Changes to a minibinder against a four-helix bundle copper-binding protein

The target, a four-helix bundle copper-binding protein from Bacteroidota: MKNQNHQALIQKLLNCALACENCAAQGFKEAHGAMMEKCIPMDIDCADICMLSARLLQRGSEISHEFLAICEKACRMCAEECGKHDHEHCKKCAQACKECADACHEHHGNVKID

The starting binder, 93 residues long: MKTKEEAIARLEEIFAILQSEDYTDEELDALIAEVFDVVRAIADALKDPELLSPFGIKGLSGEEGVEYFRKQGEGPEVDLRYYIQQTINLLEQ

Co-folded model of the target and the binder:
């Protein structure tokens, strides 16, 4: 049974994807590319994974549960890496990824939502 | 669309409709077309072609956008919602 939070989780996934894309784009534009060398690839990966998760959830795919575990891992790794940097776009990305990872955990961890 | 505020307000309205899932297939086609037309209109009004970049396919009319969605990868409604969010983000920069 799909829980009632699919749209709420989808929204967090979309927000995370956007924050990661913005973080990668700002990192490319700024003169600190060497310091952002780990962040940018992780941002791109996280955004792609979040978008795929949102699509899987929207169409009720049977693999959504397992894929959300991968998504949680990607988001937590991205949040940790982006959180090492003081730039505003990094802070926004880290927060969005943390929120998304927590939401993914709740869904694939079989948390009951009454 | 003449101002970014007008474009954002309309895009937010469409986003809410998509999230509610309260629409027919014909209404969805109209919403897709309107999103593409709104983005093209505001990009032209602001002379900012970068606003066309979120979808990776630049310059599509509303009719072409509907064809794209229905033919190429019939993106779930979430792809259109994401396109809207990307566009609003660019407008707010």
């Amino acid at each position: 049974m799909k829980n009632q939070n699919h749209q709420a989780l989808i929204q967090k996934l979309l927000n995370c994807a956007l924050a990661c894309e913005n973080c990668a784009a700002q990192g490319f534009k700024e003169a600190h590319g060497a310091m952002m060398e780990k962040c940018i690839p992780m941002d791109i990966d996280c955004a792609d994974i979040c978008m795929l998760s949102a699509r899987l959830l929207q169409r009720g795919s049977e693999i959504s549960h397992e894929f959300l575990a991968i998504c949680e891992k990607a988001c937590r790794m991205c949040a940790e890496e982006c959180g090492k940097h003081d730039h505003e776009h990094c802070k926004k990305c880290a927060q969005a990824c943390k929120e998304c990872a927590d939401a993914c955990h709740e869904h694939h961890g079989n948390v009951k939502i009454d | 669309m003449k101002t970014k505020e007008e474009a954002i307000a309309r895009l937010e309205e469409i986003f809410a409709i998509l999230q509610s899932e309260d629409y027919t297939d014909e209404e969805l086609d109209a919403l897709i077309a309107e999103v593409f037309d709104v983005v093209r209109a505001i990009a032209d009004a602001l002379k900012d072609p970068e606003l066309l970049s979120p979808f990776g396919i630049k310059g599509l009319s509303g009719e072409e956008g509907v064809e794209y969605f229905r033919k190429q990868g019939e993106g779930p409604e979430v792809d259109l919602r994401y396109y809207i969010q990307q566009t609003i983000n660019l407008l707010e920069q």

The site lay on the target's helices, where nonpolar Ile10, Leu14, Ala17, Leu18, Met51 and Ala54 sat among polar Gln7, Gln11, Asn15, Glu21, Arg55 and Gln58. The binder met it mainly through helix 5, with further contacts from helix 1 and a loop. The structures and effects on binding described here were computed, and are best read as plausible estimates, since none was measured.

Each design altered the best one so far, called the baseline. All changes were in the binder.

Design 1. Arg81Leu, Gln85Ser and Asn89Leu were combined in helix 5. Arg81 had hydrogen-bonded to target Gln7 and Gln11, Gln85 to target Gln11 and Asn15, and Asn89 to target Asn22. The design was predicted to bind far worse than the start and could not be placed reliably on the target. Removing so many polar interactions together was a likely cause, though no single change could be blamed.

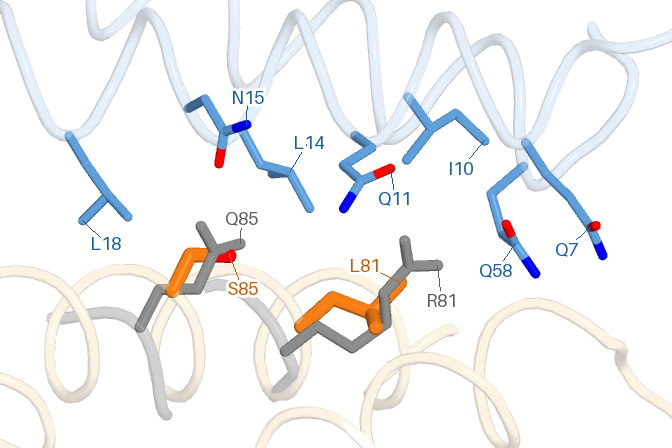
Arg81Leu and Gln85Ser near target Gln7, Gln11, Leu14 and Asn15, with old side chains gray, new ones orange and target residues blue. Throughout, dashed lines are the polar contacts of just the one model drawn; the text follows the consensus of the predictions, so the two can differ.

Design 2. Gln85Leu alone replaced the amide that bonded to target Gln11 and Asn15. Predicted affinity increased, and this became the baseline. Leu85 lay against target Leu14, while binder Arg81 lost its bond to target Gln11. In this setting, the nonpolar contact apparently repaid the lost hydrogen bonds.

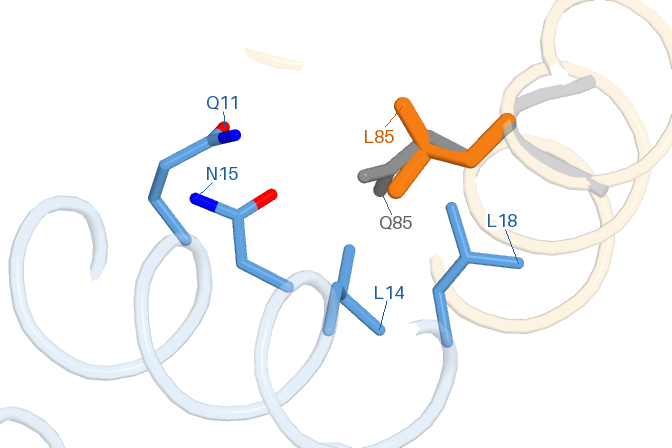
Gln85Leu beside target Gln11, Leu14, Asn15 and Leu18.

Design 3. Pro76Phe and Tyr82Phe both fell in helix 5. Pro76 had no lasting target contact. Tyr82 rested on target Leu14, Ala17, Leu18, Glu21 and Met51, hydrogen-bonding to that glutamate and to the backbone of Ala17 and Leu18. The pair scored above the baseline and was carried forward. Phe82 kept the same neighbours without the bonds, Phe76 found no regular partner, and binder Val78 gained contact with target Arg55. The largely nonpolar patch may not have rewarded a hydroxyl, but removing a helical proline could also have helped.

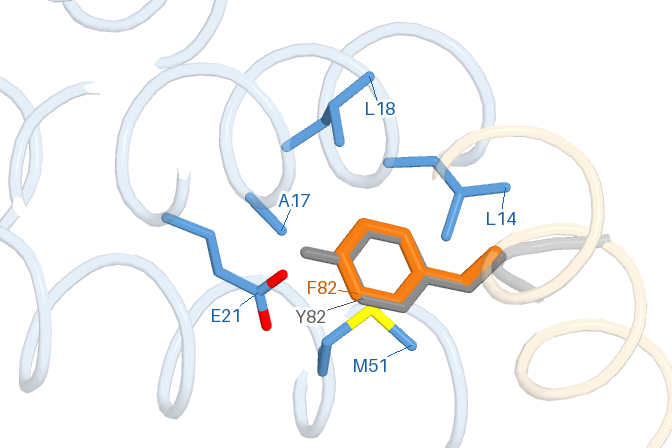
Tyr82Phe among target Leu14, Ala17, Leu18, Glu21 and Met51.

Design 4. Val78Glu was paired with Arg81His in helix 5. Val78 had nestled against target Ile10, Ala54, Arg55 and Gln58, while Arg81 bonded to target Gln7 and leaned on Leu14. Predicted affinity decreased sharply, and no dependable arrangement of the complex emerged. Burying a carboxylate in valine's place was probably costly, and histidine lacks arginine's reach, but their effects were not separated.

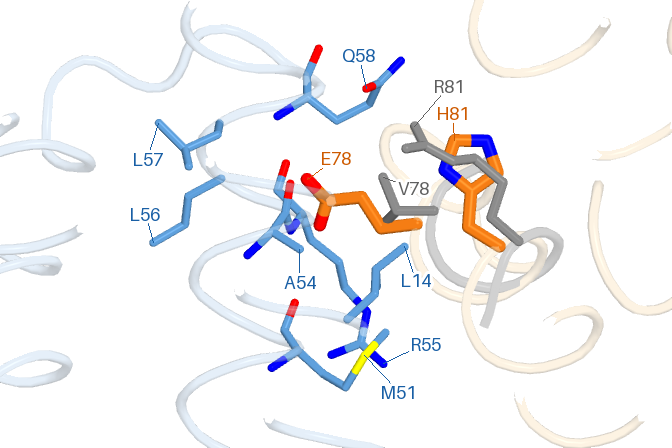
Val78Glu and Arg81His laid onto the baseline's pose, near target Leu14, Ala54, Arg55 and Gln58.

Design 5. Val78Thr exchanged a methyl for a hydroxyl in the side chain touching target Ile10, Ala54, Arg55 and Gln58. It was predicted to bind worse. Thr78 retained only Ala54 and Gln58 as target partners. Because threonine and valine are nearly the same shape, the result suggested a need for nonpolar character here.

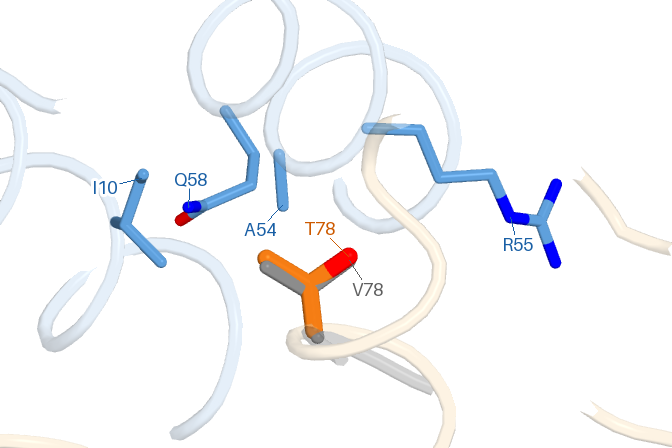
Val78Thr with target Ile10, Ala54, Arg55 and Gln58.

Design 6. Asp79Pro replaced the helix 5 residue that formed a salt bridge with target Arg55. This design scored below the baseline. Pro79 still touched the arginine but offered it no opposite charge. The missing bridge was a plausible cause, perhaps compounded by proline's constraint on the backbone.

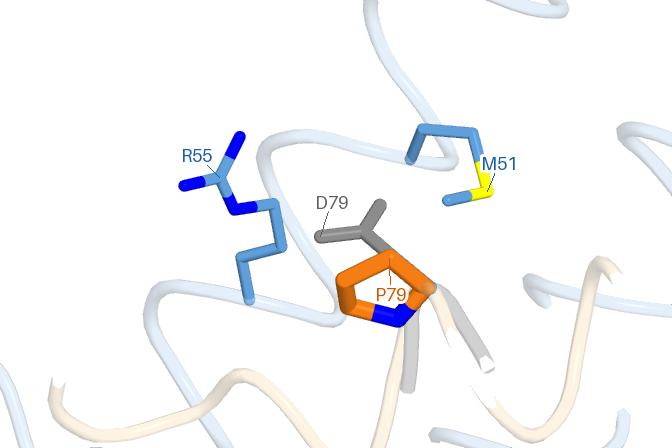
Asp79Pro beside target Met51 and Arg55.

Design 7. Phe55Ile, Arg81Gln and Gln86Met came together. Phe55, in a loop, had no persistent target contact. In helix 5, Arg81 bonded to target Gln7 and Gln86 to target Glu21. Predicted affinity decreased. Gln81 still met target Leu14 but lost the bond, and Met86 only grazed target Leu18 and Glu21. Binder Phe15 and Gln19 also let go of target Gln11. The loss of polar links probably contributed, though each change's share was unknown.

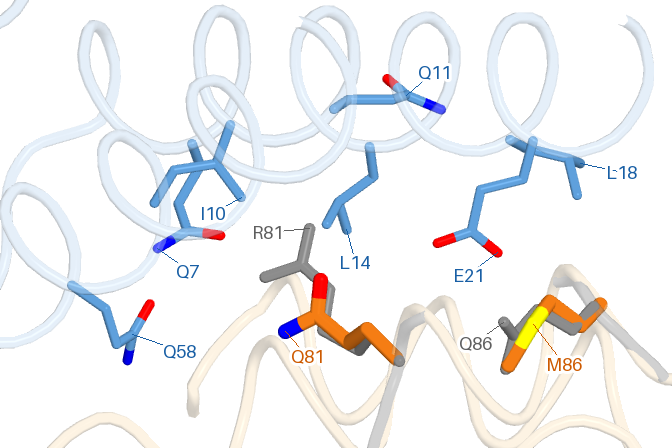
Arg81Gln and Gln86Met with target Gln7, Leu14, Leu18 and Glu21.

Design 8. Glu21Asn was combined with Asn89Thr. The binder's own Glu21, in a loop, had hydrogen-bonded to target Gln7 and Gln58, while Asn89 touched target Leu18 and bonded to Asn22. The design scored about level with the baseline and was not kept. Asn21 preserved the bond to target Gln58 and rested against Gln7, whereas Thr89 hardly reached its neighbours. The contacts given up seemed to be of little value.

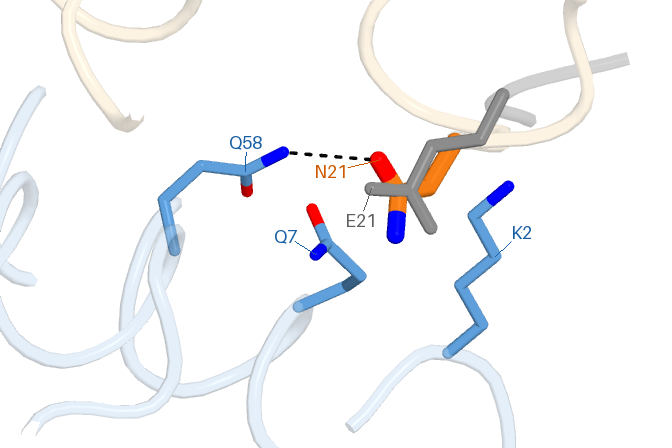
Glu21Asn near target Lys2, Gln7 and Gln58.

Design 9. Glu21Asn again replaced the partner of target Gln7 and Gln58, now alongside Gln72Lys, at a helix 4 position with no stable target contact. Predicted affinity was essentially unchanged, and the baseline stood. Asn21 bonded to target Gln58, and Lys72 remained unengaged. Binder Gln19 lost its bond to target Gln11, apparently at little net cost.

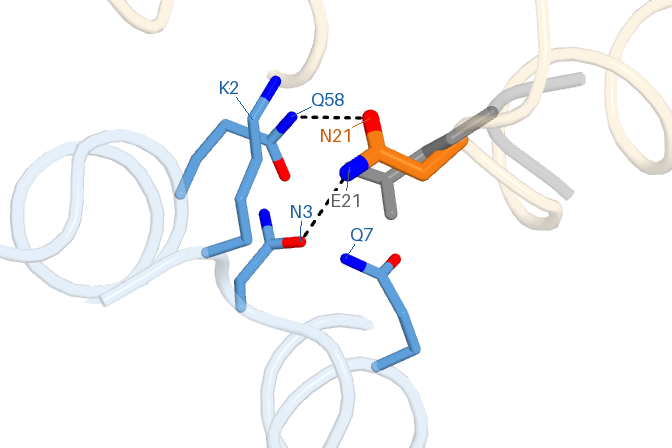
Glu21Asn with target Lys2, Asn3, Gln7 and Gln58.

Design 10. Glu21Asn by itself removed the loop carboxylate that bonded to target Gln7 and Gln58. The design was predicted to bind about as well as the baseline, which remained in place. Asn21 bonded only to target Gln58, suggesting that neither the charge nor the other bond was needed in this background.

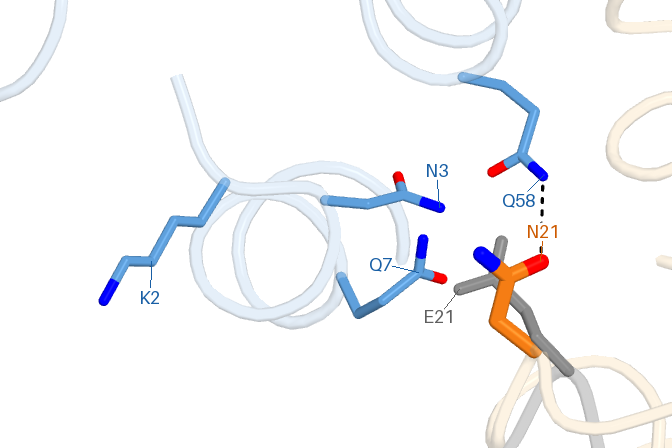
Glu21Asn beside target Lys2, Asn3, Gln7 and Gln58.

Design 11. Phe15Tyr and Phe82His made two rings more polar. Phe15, in helix 1, had touched target Gln11 and Leu14, and Phe82 covered target Leu14, Ala17, Leu18, Glu21 and Met51. The pair scored on a par with the baseline and was set aside. His82 touched only target Glu21 and Met51 but hydrogen-bonded to the glutamate, while binder Tyr15 and Arg81 bonded to target Gln11. New polar interactions may have offset the reduced packing.

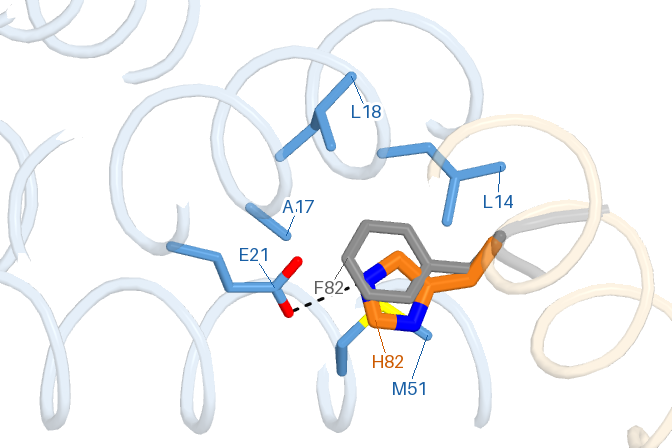
Phe82His among target Leu14, Ala17, Leu18, Glu21 and Met51.

Design 12. Asn89Thr alone shortened the side chain that met target Leu18 and Asn22. Predicted affinity held steady, as did the baseline. Thr89 merely brushed those residues, so these contacts appeared dispensable.

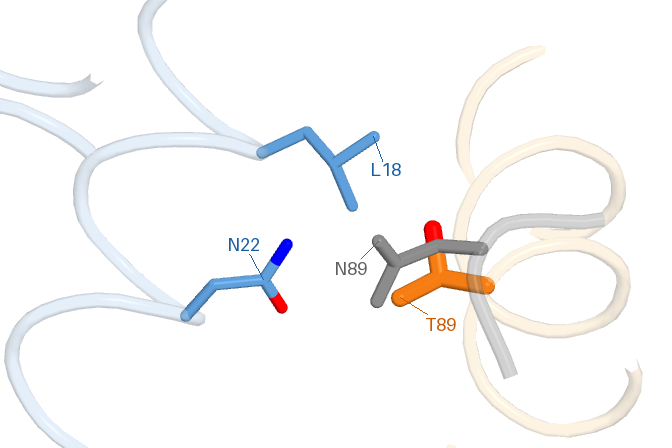
Asn89Thr near target Leu18 and Asn22.

Design 13. Tyr68Glu put a charge on helix 4, where tyrosine had made no sustained target contact. The design scored much like the baseline and was not retained. Glu68 also stayed out of the interface, which probably explained the indifference.

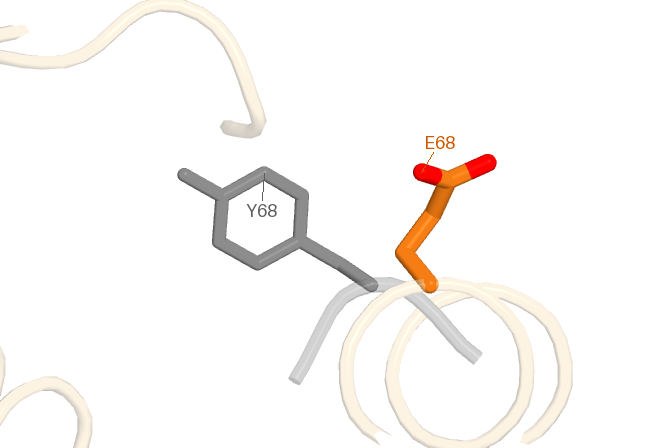
Tyr68Glu, with no target residue close enough to be drawn.

Design 14. Phe55Tyr added a hydroxyl to a loop residue lacking a regular target partner. There was no appreciable shift in predicted affinity, and the baseline stayed. Tyr55 found no partner either, so the hydroxyl presumably had little to offer.

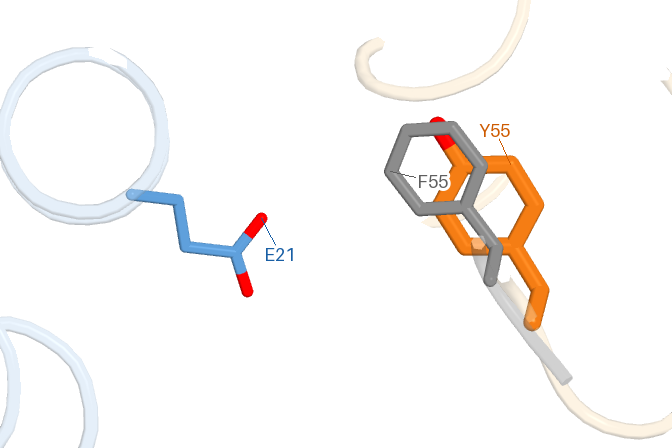
Phe55Tyr with target Glu21.

Design 15. Glu21Asn and Tyr68Glu were joined by Leu85Gln, a return to the starting residue. Binder Glu21 had bonded to target Gln7 and Gln58, Tyr68 lay outside the interface, and Leu85 rested on target Leu14. The combination was predicted to bind better and became the baseline. Asn21 bonded to target Asn3 and Gln58, and Gln85 to target Gln11 and Asn15. Binder Arg81 regained its bond to target Gln11 and binder Phe76 settled against target Arg55, although binder Gln19, Asp79 and Asn89 gave up some contact. A richer polar network may have been responsible. Yet the first two changes had each been neutral alone, and leucine had beaten glutamine in design 2, so the gain seemed to depend on the combination in a way the contacts did not fully explain.

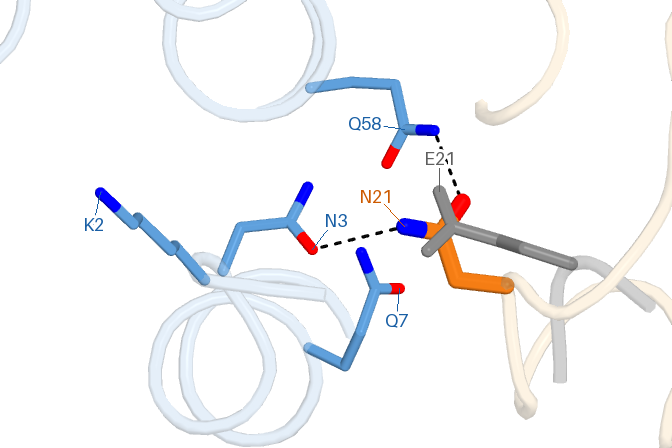
Glu21Asn near target Lys2, Asn3, Gln7 and Gln58.

Design 16. Gln19Asn accompanied Asn21Glu. Gln19, in helix 1, had only skimmed target Gln7 and Gln11, while Asn21 bonded to target Asn3 and Gln58. The design scored far below the baseline. Asn19 remained marginal, binder Glu21 bonded to target Gln7 and Gln58 but not Asn3, and binder Phe15 lost contact with target Gln11. These shifts did not readily account for so large a fall, since glutamate and asparagine had earlier been interchangeable at position 21. Either Gln19Asn or the new background may have mattered.

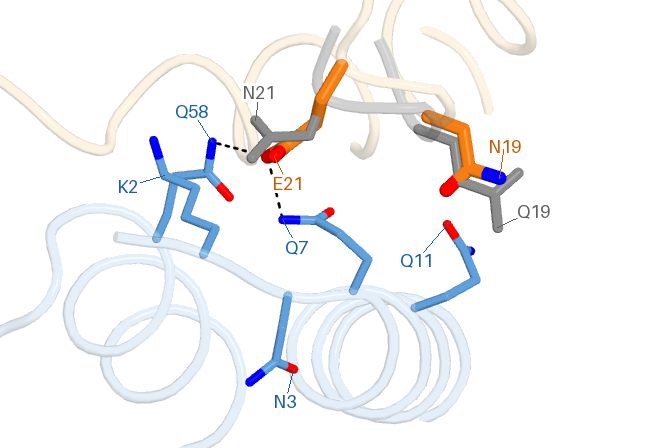
Asn21Glu and Gln19Asn with target Asn3, Gln7, Gln11 and Gln58.

The best overall was design 15, which was predicted to bind far better than the start and had a confidently modelled interface. It carried Glu21Asn, Tyr68Glu, Pro76Phe and Tyr82Phe.

Its sequence: MKTKEEAIARLEEIFAILQSNDYTDEELDALIAEVFDVVRAIADALKDPELLSPFGIKGLSGEEGVEEFRKQGEGFEVDLRFYIQQTINLLEQ

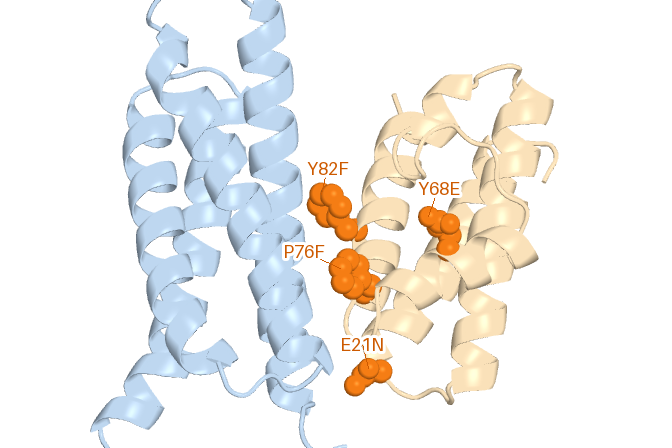
The whole final complex, with the target pale blue, the binder pale orange and side chains that differ from the start as orange spheres.

The predictions favored an interface carried by binder helix 5. Position 78 suited nonpolar valine against target Ile10 and Ala54. Position 82 suited a ring over target Leu14, Ala17, Leu18 and Met51: phenylalanine in the best design, though histidine was tolerated alongside Phe15Tyr. Around these, the predictions favored Asp79 opposite target Arg55, Arg81 reaching target Gln7 and Gln11, and Gln86 bonding to target Glu21, although the last two were changed only in combinations. Position 85 took leucine or glutamine according to context, with glutamine preferred alongside binder Asn21 and Glu68.

The predictions argued against a polar residue at 78, proline at 79, removing several of helix 5's hydrogen-bonding side chains at once, and pairing Gln19Asn with Asn21Glu. Single changes at binder positions 55, 68 and 89 made little difference to predicted affinity.